Target, a HEPN domain-containing protein: MTKEADQLLEKAGRAIRAATALLADDDADFAASRAYYAMFYCVQALLIEKGLRFSKHSGAIGAFGAHFAKTGDLDPRYHRWLLDAFDKRQIGDYGIDAVLTQDEVREMIERADILLAETARYLTAPEGD

Starting design, an 82-residue minibinder: QEREEYDRFYDKFADYFAEFIEELERRGSSSSSDSDDDDFPVLDDEEMMKLFEKFAKKLGPSVDNPDLWERFIKLFFNLIRQ

The two are predicted to dock like this:
Amino acid sequence: MTKEADQLLEKAGRAIRAATALLADDDADFAASRAYYAMFYCVQALLIEKGLRFSKHSGAIGAFGAHFAKTGDLDPRYHRWLLDAFDKRQIGDYGIDAVLTQDEVREMIERADILLAETARYLTAPEGD
Amino acid sequence: QEREEYDRFYDKFADYFAEFIEELERRGSSSSSDSDDDDFPVLDDEEMMKLFEKFAKKLGPSVDNPDLWERFIKLFFNLIRQ
Repeated sequence: MTKEADQLLEKAGRAIRAATALLADDDADFAASRAYYAMFYCVQALLIEKGLRFSKHSGAIGAFGAHFAKTGDLDPRYHRWLLDAFDKRQIGDYGIDAVLTQDEVREMIERADILLAETARYLTAPEGD
Repeated sequence: QEREEYDRFYDKFADYFAEFIEELERRGSSSSSDSDDDDFPVLDDEEMMKLFEKFAKKLGPSVDNPDLWERFIKLFFNLIRQ
């Protein structure tokens, strides 16, 4: 695992802790944003290890699907979780009319934590064992 | 029941979005780019609508809930803009 990927996973861990604190402070909108970015940093770490960089969310999310979910390298449900989180971040960042619930955001944080653990396992696993 | 429908919707959306991005990458690889990112090129409105229609045609038979369909359309265009 490269230094950049390791730094992204550390950043993902910090984002999860921030999301947890924000949700405990009843800031569901900001917590959702942090939970999404935790997942996004995991995706960027995976892509960097394949020599890929994306500045747009769409590029990174699509490439994750193509290179990790469709191949079965990682559970395809993580791609669905990422899209759901992106959708909910849009609600939290830009939606004035929509309200994210505590339960919805708690689920996002739980999913981000799972994805971080699986990303770390994947990137530190010996190849060709 | 509604949760399972949402999960199936996002699964299918994810699959077809990955195919959509792969198509964009194929089109972009034939043009010069000033970016050192792997991002796809910007399409004009006609090209975007054609690709959206192909994408929607694949997903449409599985989405008979109008609220989910509206959310799908919003998600697609929000993703493309970011």

The site is mostly helical, with one target stretch running from His57 to Ala66, another from His79 to Ile91, and a loop from Gly51 to Lys56. The binder meets it with helix 1, helix 3, the terminal Gln82 and an acidic loop. All structures and binding outcomes here are computer predictions, not measurements. Each round is compared with the template, the best design so far, which is initially the starting design.

Round 1 combines D11N, A18N, E19K and D39R, and is computed to be unfavorable. In the template, binder Asp11 forms a salt bridge with target Arg80, and binder Asp39 hydrogen-bonds to target Ser55 and Lys56. The mutations add positive charge near a basic surface, which may hurt, but the variant has no reliable pose to check.

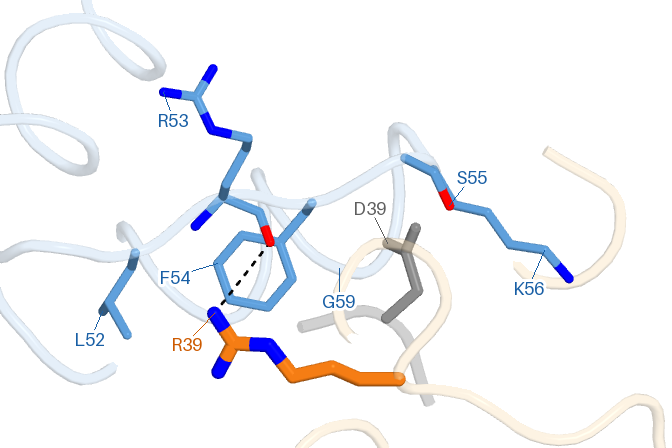
D39R near target Arg53, Phe54, Ser55 and Lys56, with the old side chain gray, the new one orange and target residues blue. These views use one predicted model apiece and draw its polar contacts as dashes; some don't hold up in repeat predictions, and the text doesn't count them.

In round 2, R71F with N78I is computed to be unfavorable. Both put hydrophobic groups opposite polar ones: binder Arg71 pairs with target Asp87, and binder Asn78 rests against target Gln90. The variant cannot be placed with confidence, though phenylalanine clearly cannot supply that salt bridge.

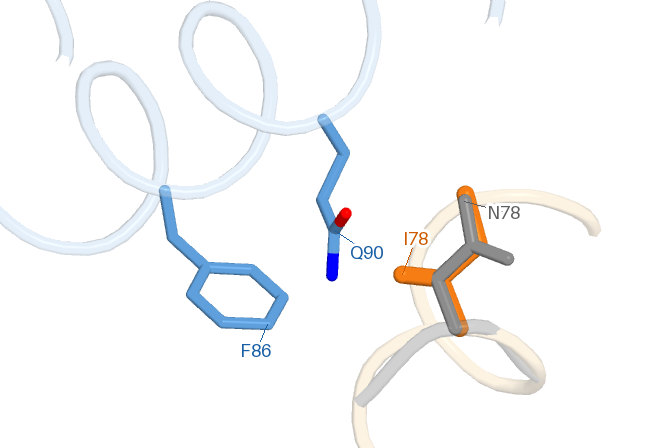
N78I beside target Phe86 and Gln90.

Round 3 tries R3Y and L79W, and the prediction is unfavorable. The template's Arg3 pairs with target Glu107, while its Leu79 packs against target Phe86 and makes a backbone hydrogen bond to target Ser58. Lost charge or excess bulk could be responsible; the new pose is too uncertain to say.

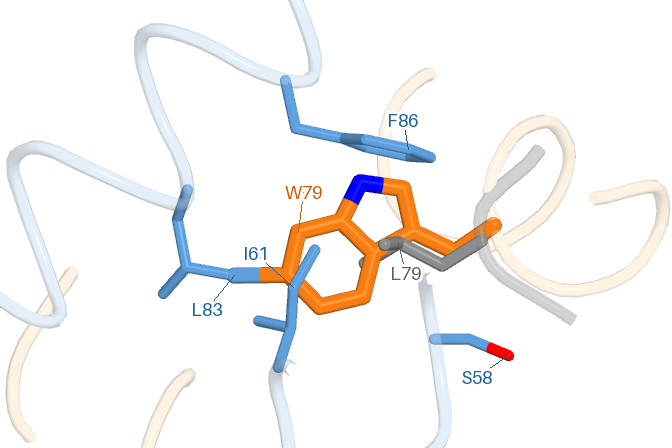
L79W among target Ser58, Ile61, Leu83 and Phe86.

A14I and F17L, in round 4, are computed to be unfavorable together. Binder Ala14 lies against target His79, and binder Phe17 covers target Ser58 and Gly62. No dependable pose emerges. Glycine leaves a flat patch of helix exposed, which a ring may cover better than leucine does.

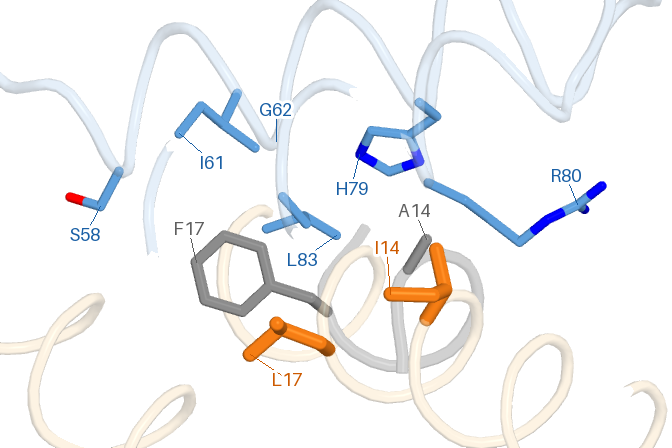
A14I and F17L facing target Ser58, Gly62 and His79.

Round 5 pairs F13V with D37S, for an unfavorable computed result. The template's Phe13 packs against target Leu83, and its Asp37 hydrogen-bonds to target Ser55. Valine is shorter and less suited to a helix, so it may fall short of that leucine, although the variant's placement is unresolved.

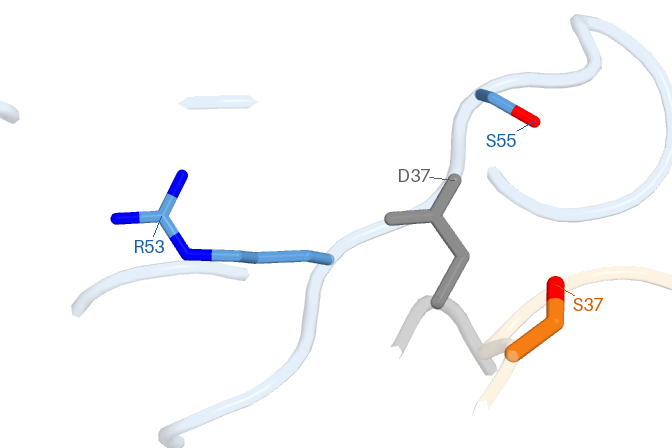
D37S near target Arg53 and Ser55, with the variant laid onto the earlier pose.

For round 6, A14G plus L79H is computed to be unfavorable. Glycine removes the methyl group facing target His79 and tends to loosen a helix, while histidine brings polarity next to target Phe86. Without a trustworthy pose, both remain possible causes.

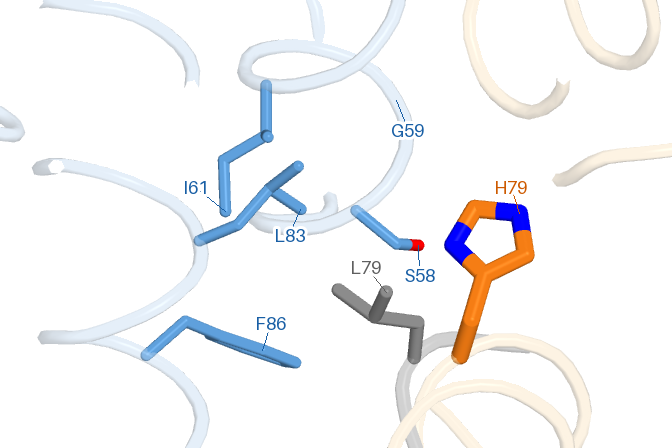
L79H among target Ser58, Ile61, Leu83 and Phe86.

Round 7 makes L79S and Q82S, and comes out unfavorable in the calculation. In the template, binder Gln82 shares a backbone hydrogen bond with target His57, packs against target His57 and Phe86, and hydrogen-bonds to target Arg89 and Gln90. The variant's contacts are uncertain, but two serines probably lack the reach to fill this corner.

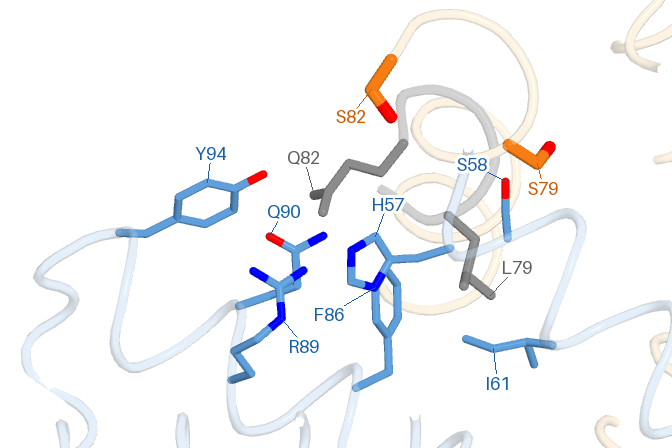
Q82S and L79S near target His57, Phe86, Arg89 and Gln90.

The round 8 mutations, E25F and L79N, are computed to be unfavorable. Binder Glu25 only grazes target Phe54, so it has little contact to lose. Asparagine is close to leucine in size but polar, and may be a poor partner for target Phe86. Again no firm pose is found.

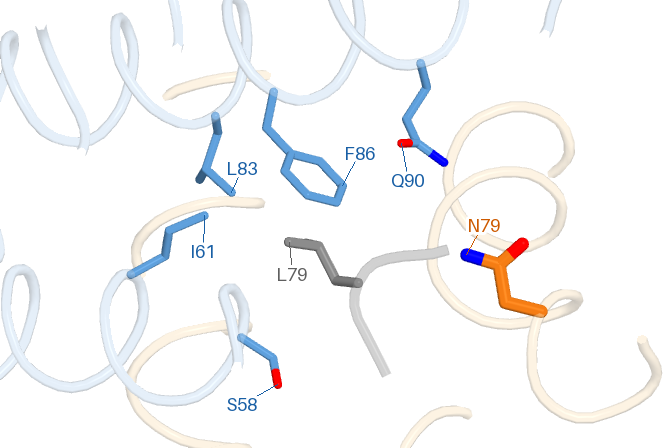
L79N near target Ser58 and Phe86, with the variant laid onto the earlier pose.

Round 9 brings Y10R, A18G, R71I and Q82L, a set computed to be unfavorable. Binder Tyr10 lies across target Arg80, Leu83 and Asp84, so an arginine there risks repulsion from the first of these. The set also removes the binder's charge opposite target Asp87 and its terminal glutamine amide. The unsettled pose cannot separate these effects.

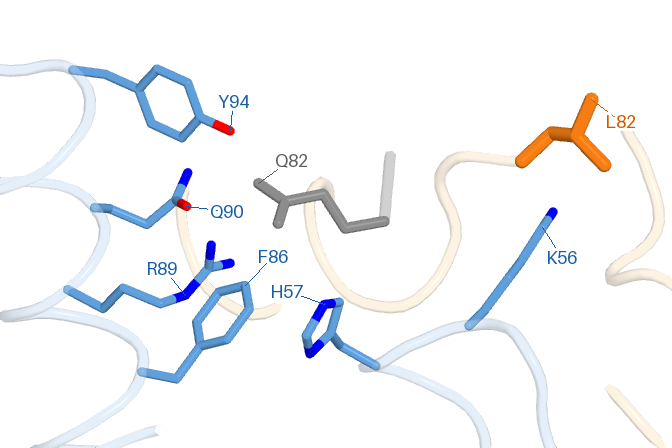
Q82L near target His57, Phe86, Arg89 and Gln90, with the variant laid onto the earlier pose.

With F13L and E22I, round 10 is predicted to be unfavorable. The template's Glu22 touches target Ala66, near target Lys70, where an acid seems a more natural fit than isoleucine. Binder position 13 again loses its ring against target Leu83. This variant also lacks a credible pose.

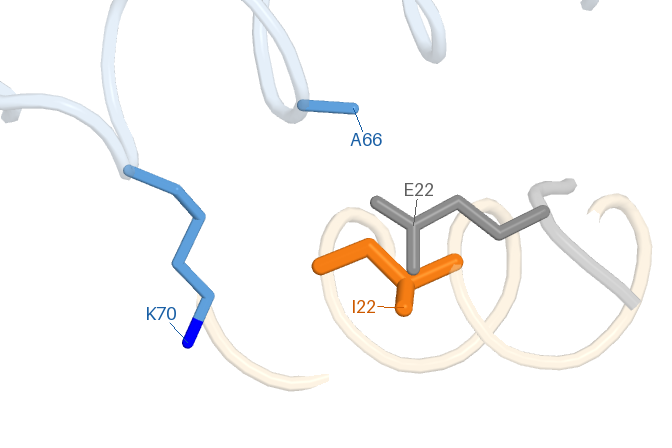
E22I beside target Ala66 and Lys70.

Round 11, D7N with F40R, is computed to be about neutral. Binder Asn7 keeps a hydrogen bond to target Arg80 in place of the salt bridge, while binder Arg40 holds no lasting contact where phenylalanine touched target Ser58. Binder Tyr6 gains a hydrogen bond to target Asp84, but the binder loop loses bonds to target Arg53 and Ser55. Gains and losses may cancel, and the starting design remains the template.

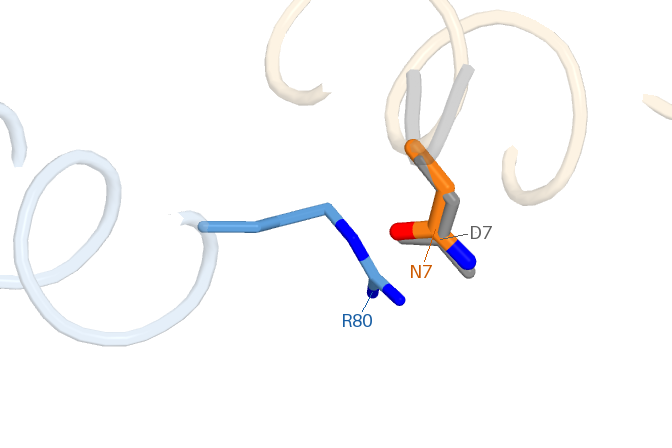
D7N beside target Arg80.

In round 12, Y10L and F40L are computed to be favorable. Both residues actually touch less: binder Leu10 packs only against target Asp84, giving up tyrosine's hydrogen bond to target Asp87, and binder Leu40 just brushes target Gly59. Elsewhere, binder Tyr6 packs and hydrogen-bonds with target Asp84, and binder Glu22 gains a salt bridge to target Lys70. The benefit may come from helix 1 settling differently. This variant becomes the template.

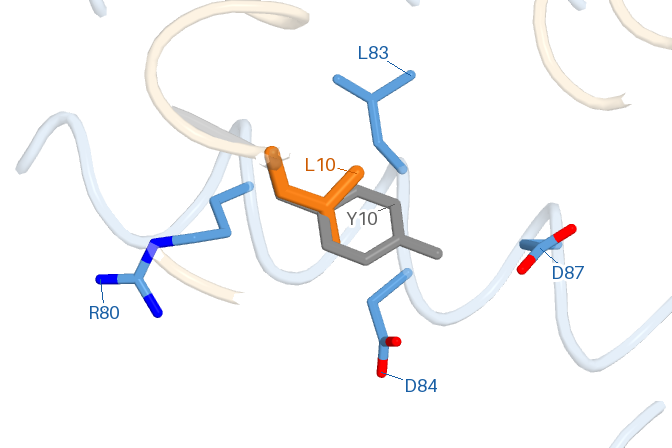
Y10L among target Arg80, Leu83, Asp84 and Asp87.

Round 13 adds A18I and L40D, and the computed effect is favorable. Binder Ala18 touches target Gly65 and Lys70, whereas isoleucine spans target Gly65, Ala66 and His79, plausibly filling the space above two small residues. Binder Asp40 has no persistent contact in this model, though its charge may suit the basic target loop. Both mutations are carried forward.

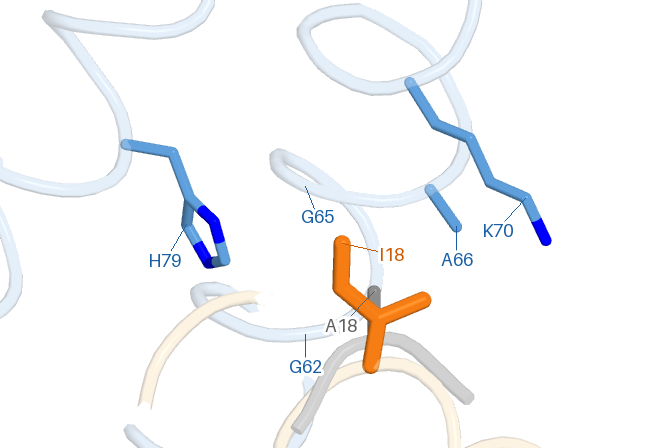
A18I against target Gly65, Ala66, Lys70 and His79.

D7E, A14E, F17W and Q82N make up round 14, which is computed to be strongly unfavorable. No convincing pose survives. Tryptophan may be too large for the patch formed by target Ser58, Ile61 and Gly62, and glutamate may crowd the space by target His79 and Leu83. Asparagine keeps the terminal amide but shortens its reach toward target Arg89 and Gln90.

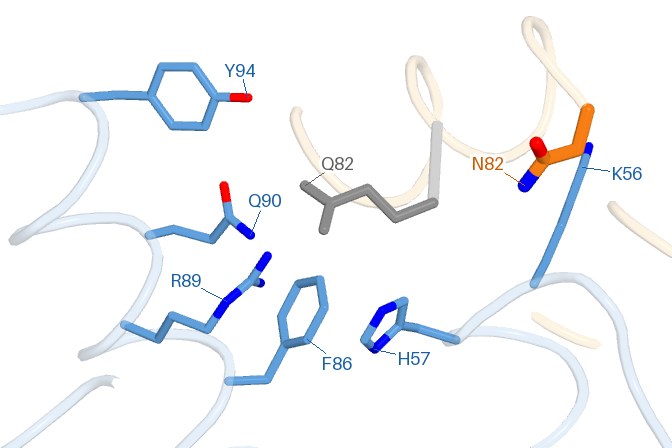
Q82N near target His57, Phe86, Arg89 and Gln90, with the variant laid onto the earlier pose.

Round 15 tests F17Y with R71F, and the pair is computed to be unfavorable. Binder Tyr17 still covers target Ile61 and Gly62 and adds a hydrogen bond to the backbone of target Ser58. Binder Phe71 touches target Asp87 but cannot keep the salt bridge, which passes to binder Lys74, and binder Leu75 loses contact with that aspartate. The disruption on helix 3 is the likelier cost.

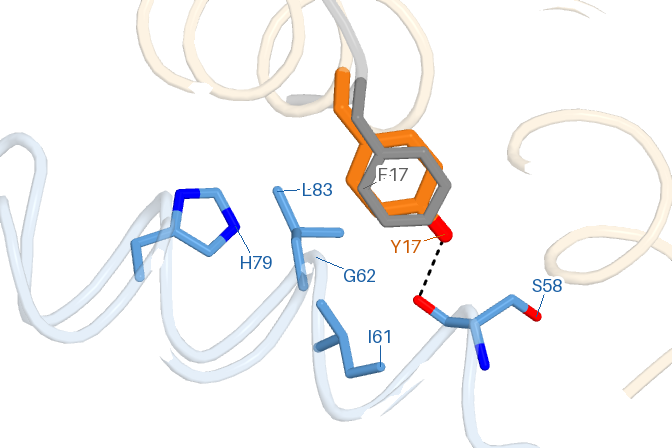
F17Y beside target Ser58, Ile61 and Gly62.

For Y6W and L79I, in round 16, the prediction is unfavorable. Binder Trp6 keeps a hydrogen bond to target Asp84 but loses tyrosine's packing there and its bond to target Asp87. Binder Ile79 still meets target Phe86, yet loses target Leu83 and the backbone hydrogen bond to target Ser58. A restored salt bridge from binder Asp7 to target Arg80 apparently does not compensate.

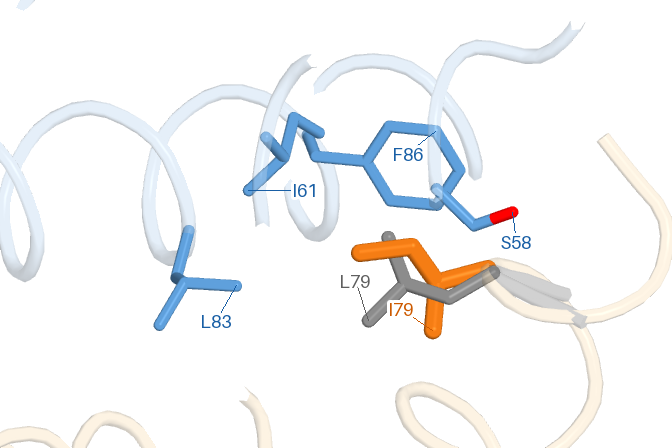
L79I among target Ser58, Ile61, Leu83 and Phe86.

Round 17 couples Y6L with F17Y and is computed to make little difference. Binder Tyr17 again bonds to the backbone of target Ser58, while binder Leu6 gives up the hydrogen bonds to target Asp84 and Asp87. One change may offset the other, and the template stays as it is.

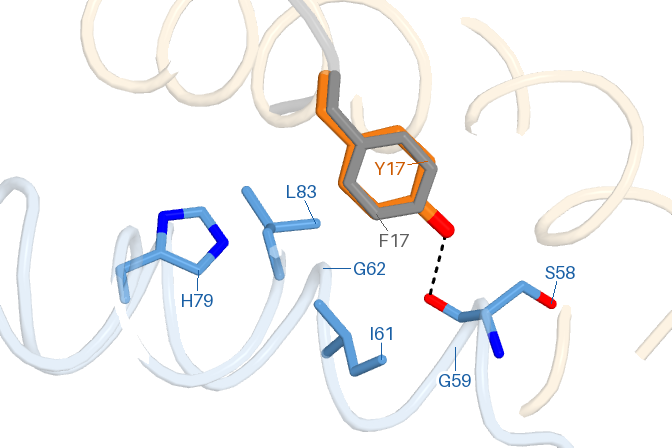
F17Y over target Ser58, Ile61 and Gly62.

In round 18, D37A and D38L are computed to be favorable. Neither binder aspartate holds a stable contact in the current template. Binder Ala37 makes none either, but binder Leu38 packs against target Arg53 and Phe54. An aromatic ring and arginine's aliphatic stem both suit leucine, which probably helps anchor the loop. Both mutations enter the template.

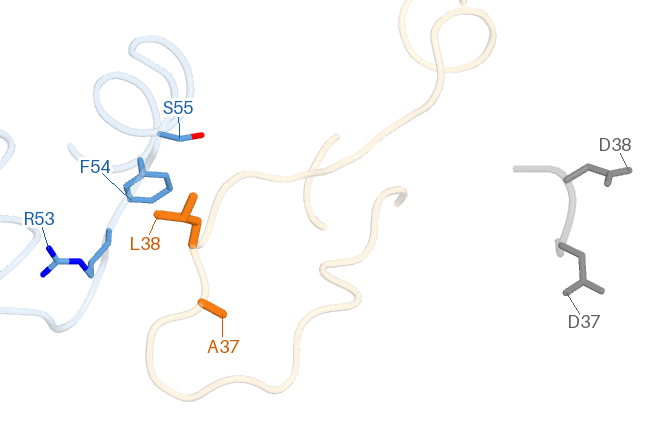
D38L and D37A near target Arg53, Phe54 and Ser55, with the old binder laid onto the new pose.

Round 19 combines F9A, D11A, F17Y and K74R, with a favorable computed outcome. Binder Tyr17 adds its hydrogen bond to the backbone of target Ser58 while keeping the ring's packing. Binder Ala11 gives up the salt bridge to target Arg80, binder Leu79 loses its bond to target Ser58 and its contact with target Leu83, and binder positions 9 and 74 stay off the target. Tyrosine offers the only visible gain, but its contribution is not isolated. All four mutations are kept.

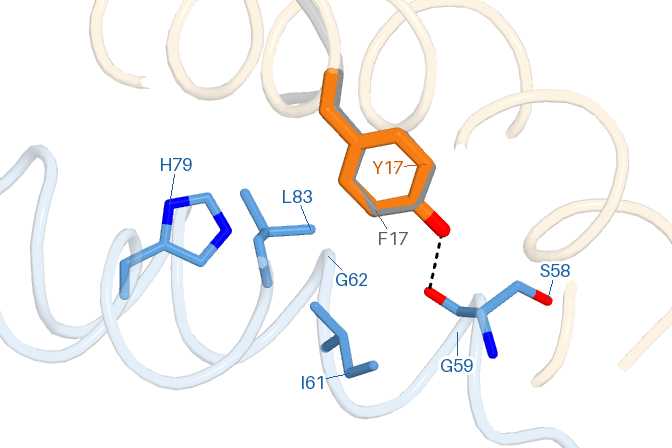
F17Y against target Ser58, Ile61 and Gly62.

The round 19 variant is the best overall, with a confidently modelled interface and far better predicted binding than the start. It carries F9A, Y10L, D11A, F17Y, A18I, D37A, D38L, F40D and K74R.

Final design: QEREEYDRALAKFADYYIEFIEELERRGSSSSSDSDALDDPVLDDEEMMKLFEKFAKKLGPSVDNPDLWERFIRLFFNLIRQ

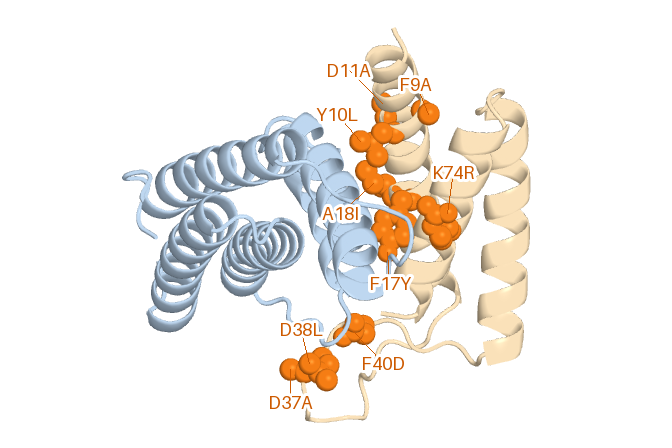
The whole final complex, with the target pale blue, the binder pale orange and side chains that differ from the start as orange spheres.

Because mutations always come in groups, the preferences at single positions are inferences. On binder helix 1, the predictions favor Tyr17 over target Ser58, Ile61 and Gly62, and the hydrophobic Ile18 across target Gly65, Ala66, Lys70 and His79, with binder Ile21 alongside. They favor Leu10 against target Arg80, aromatic Phe13 against target Leu83, a small Ala14, and a hydrogen-bonding Tyr6 at target Asp84. Salt bridges from binder Arg3 to target Glu107 and binder Glu22 to target Lys70 persist, while those to target Arg80 appear dispensable.

In the binder loop, the predictions favor a hydrophobic residue followed by two acids. In the final model, binder Leu38 packs against target Arg53 and Ser55, binder Asp39 bonds to the backbone of target Arg53, and binder Asp40 takes the contacts with target Phe54, Ser55 and Lys56 that its neighbor makes at the start.

On binder helix 3 and the terminus, the predictions favor keeping a positive Arg71 opposite target Asp87, Leu75 and Leu79 against target Phe86, and the full-length amide of Gln82 among target His57, Arg89 and Gln90. Every variant that replaces binder Phe13, Ala14, Arg71, Leu79 or Gln82 is computed to be unfavorable, as are those with leucine or tryptophan at binder position 17, so these are the changes to avoid.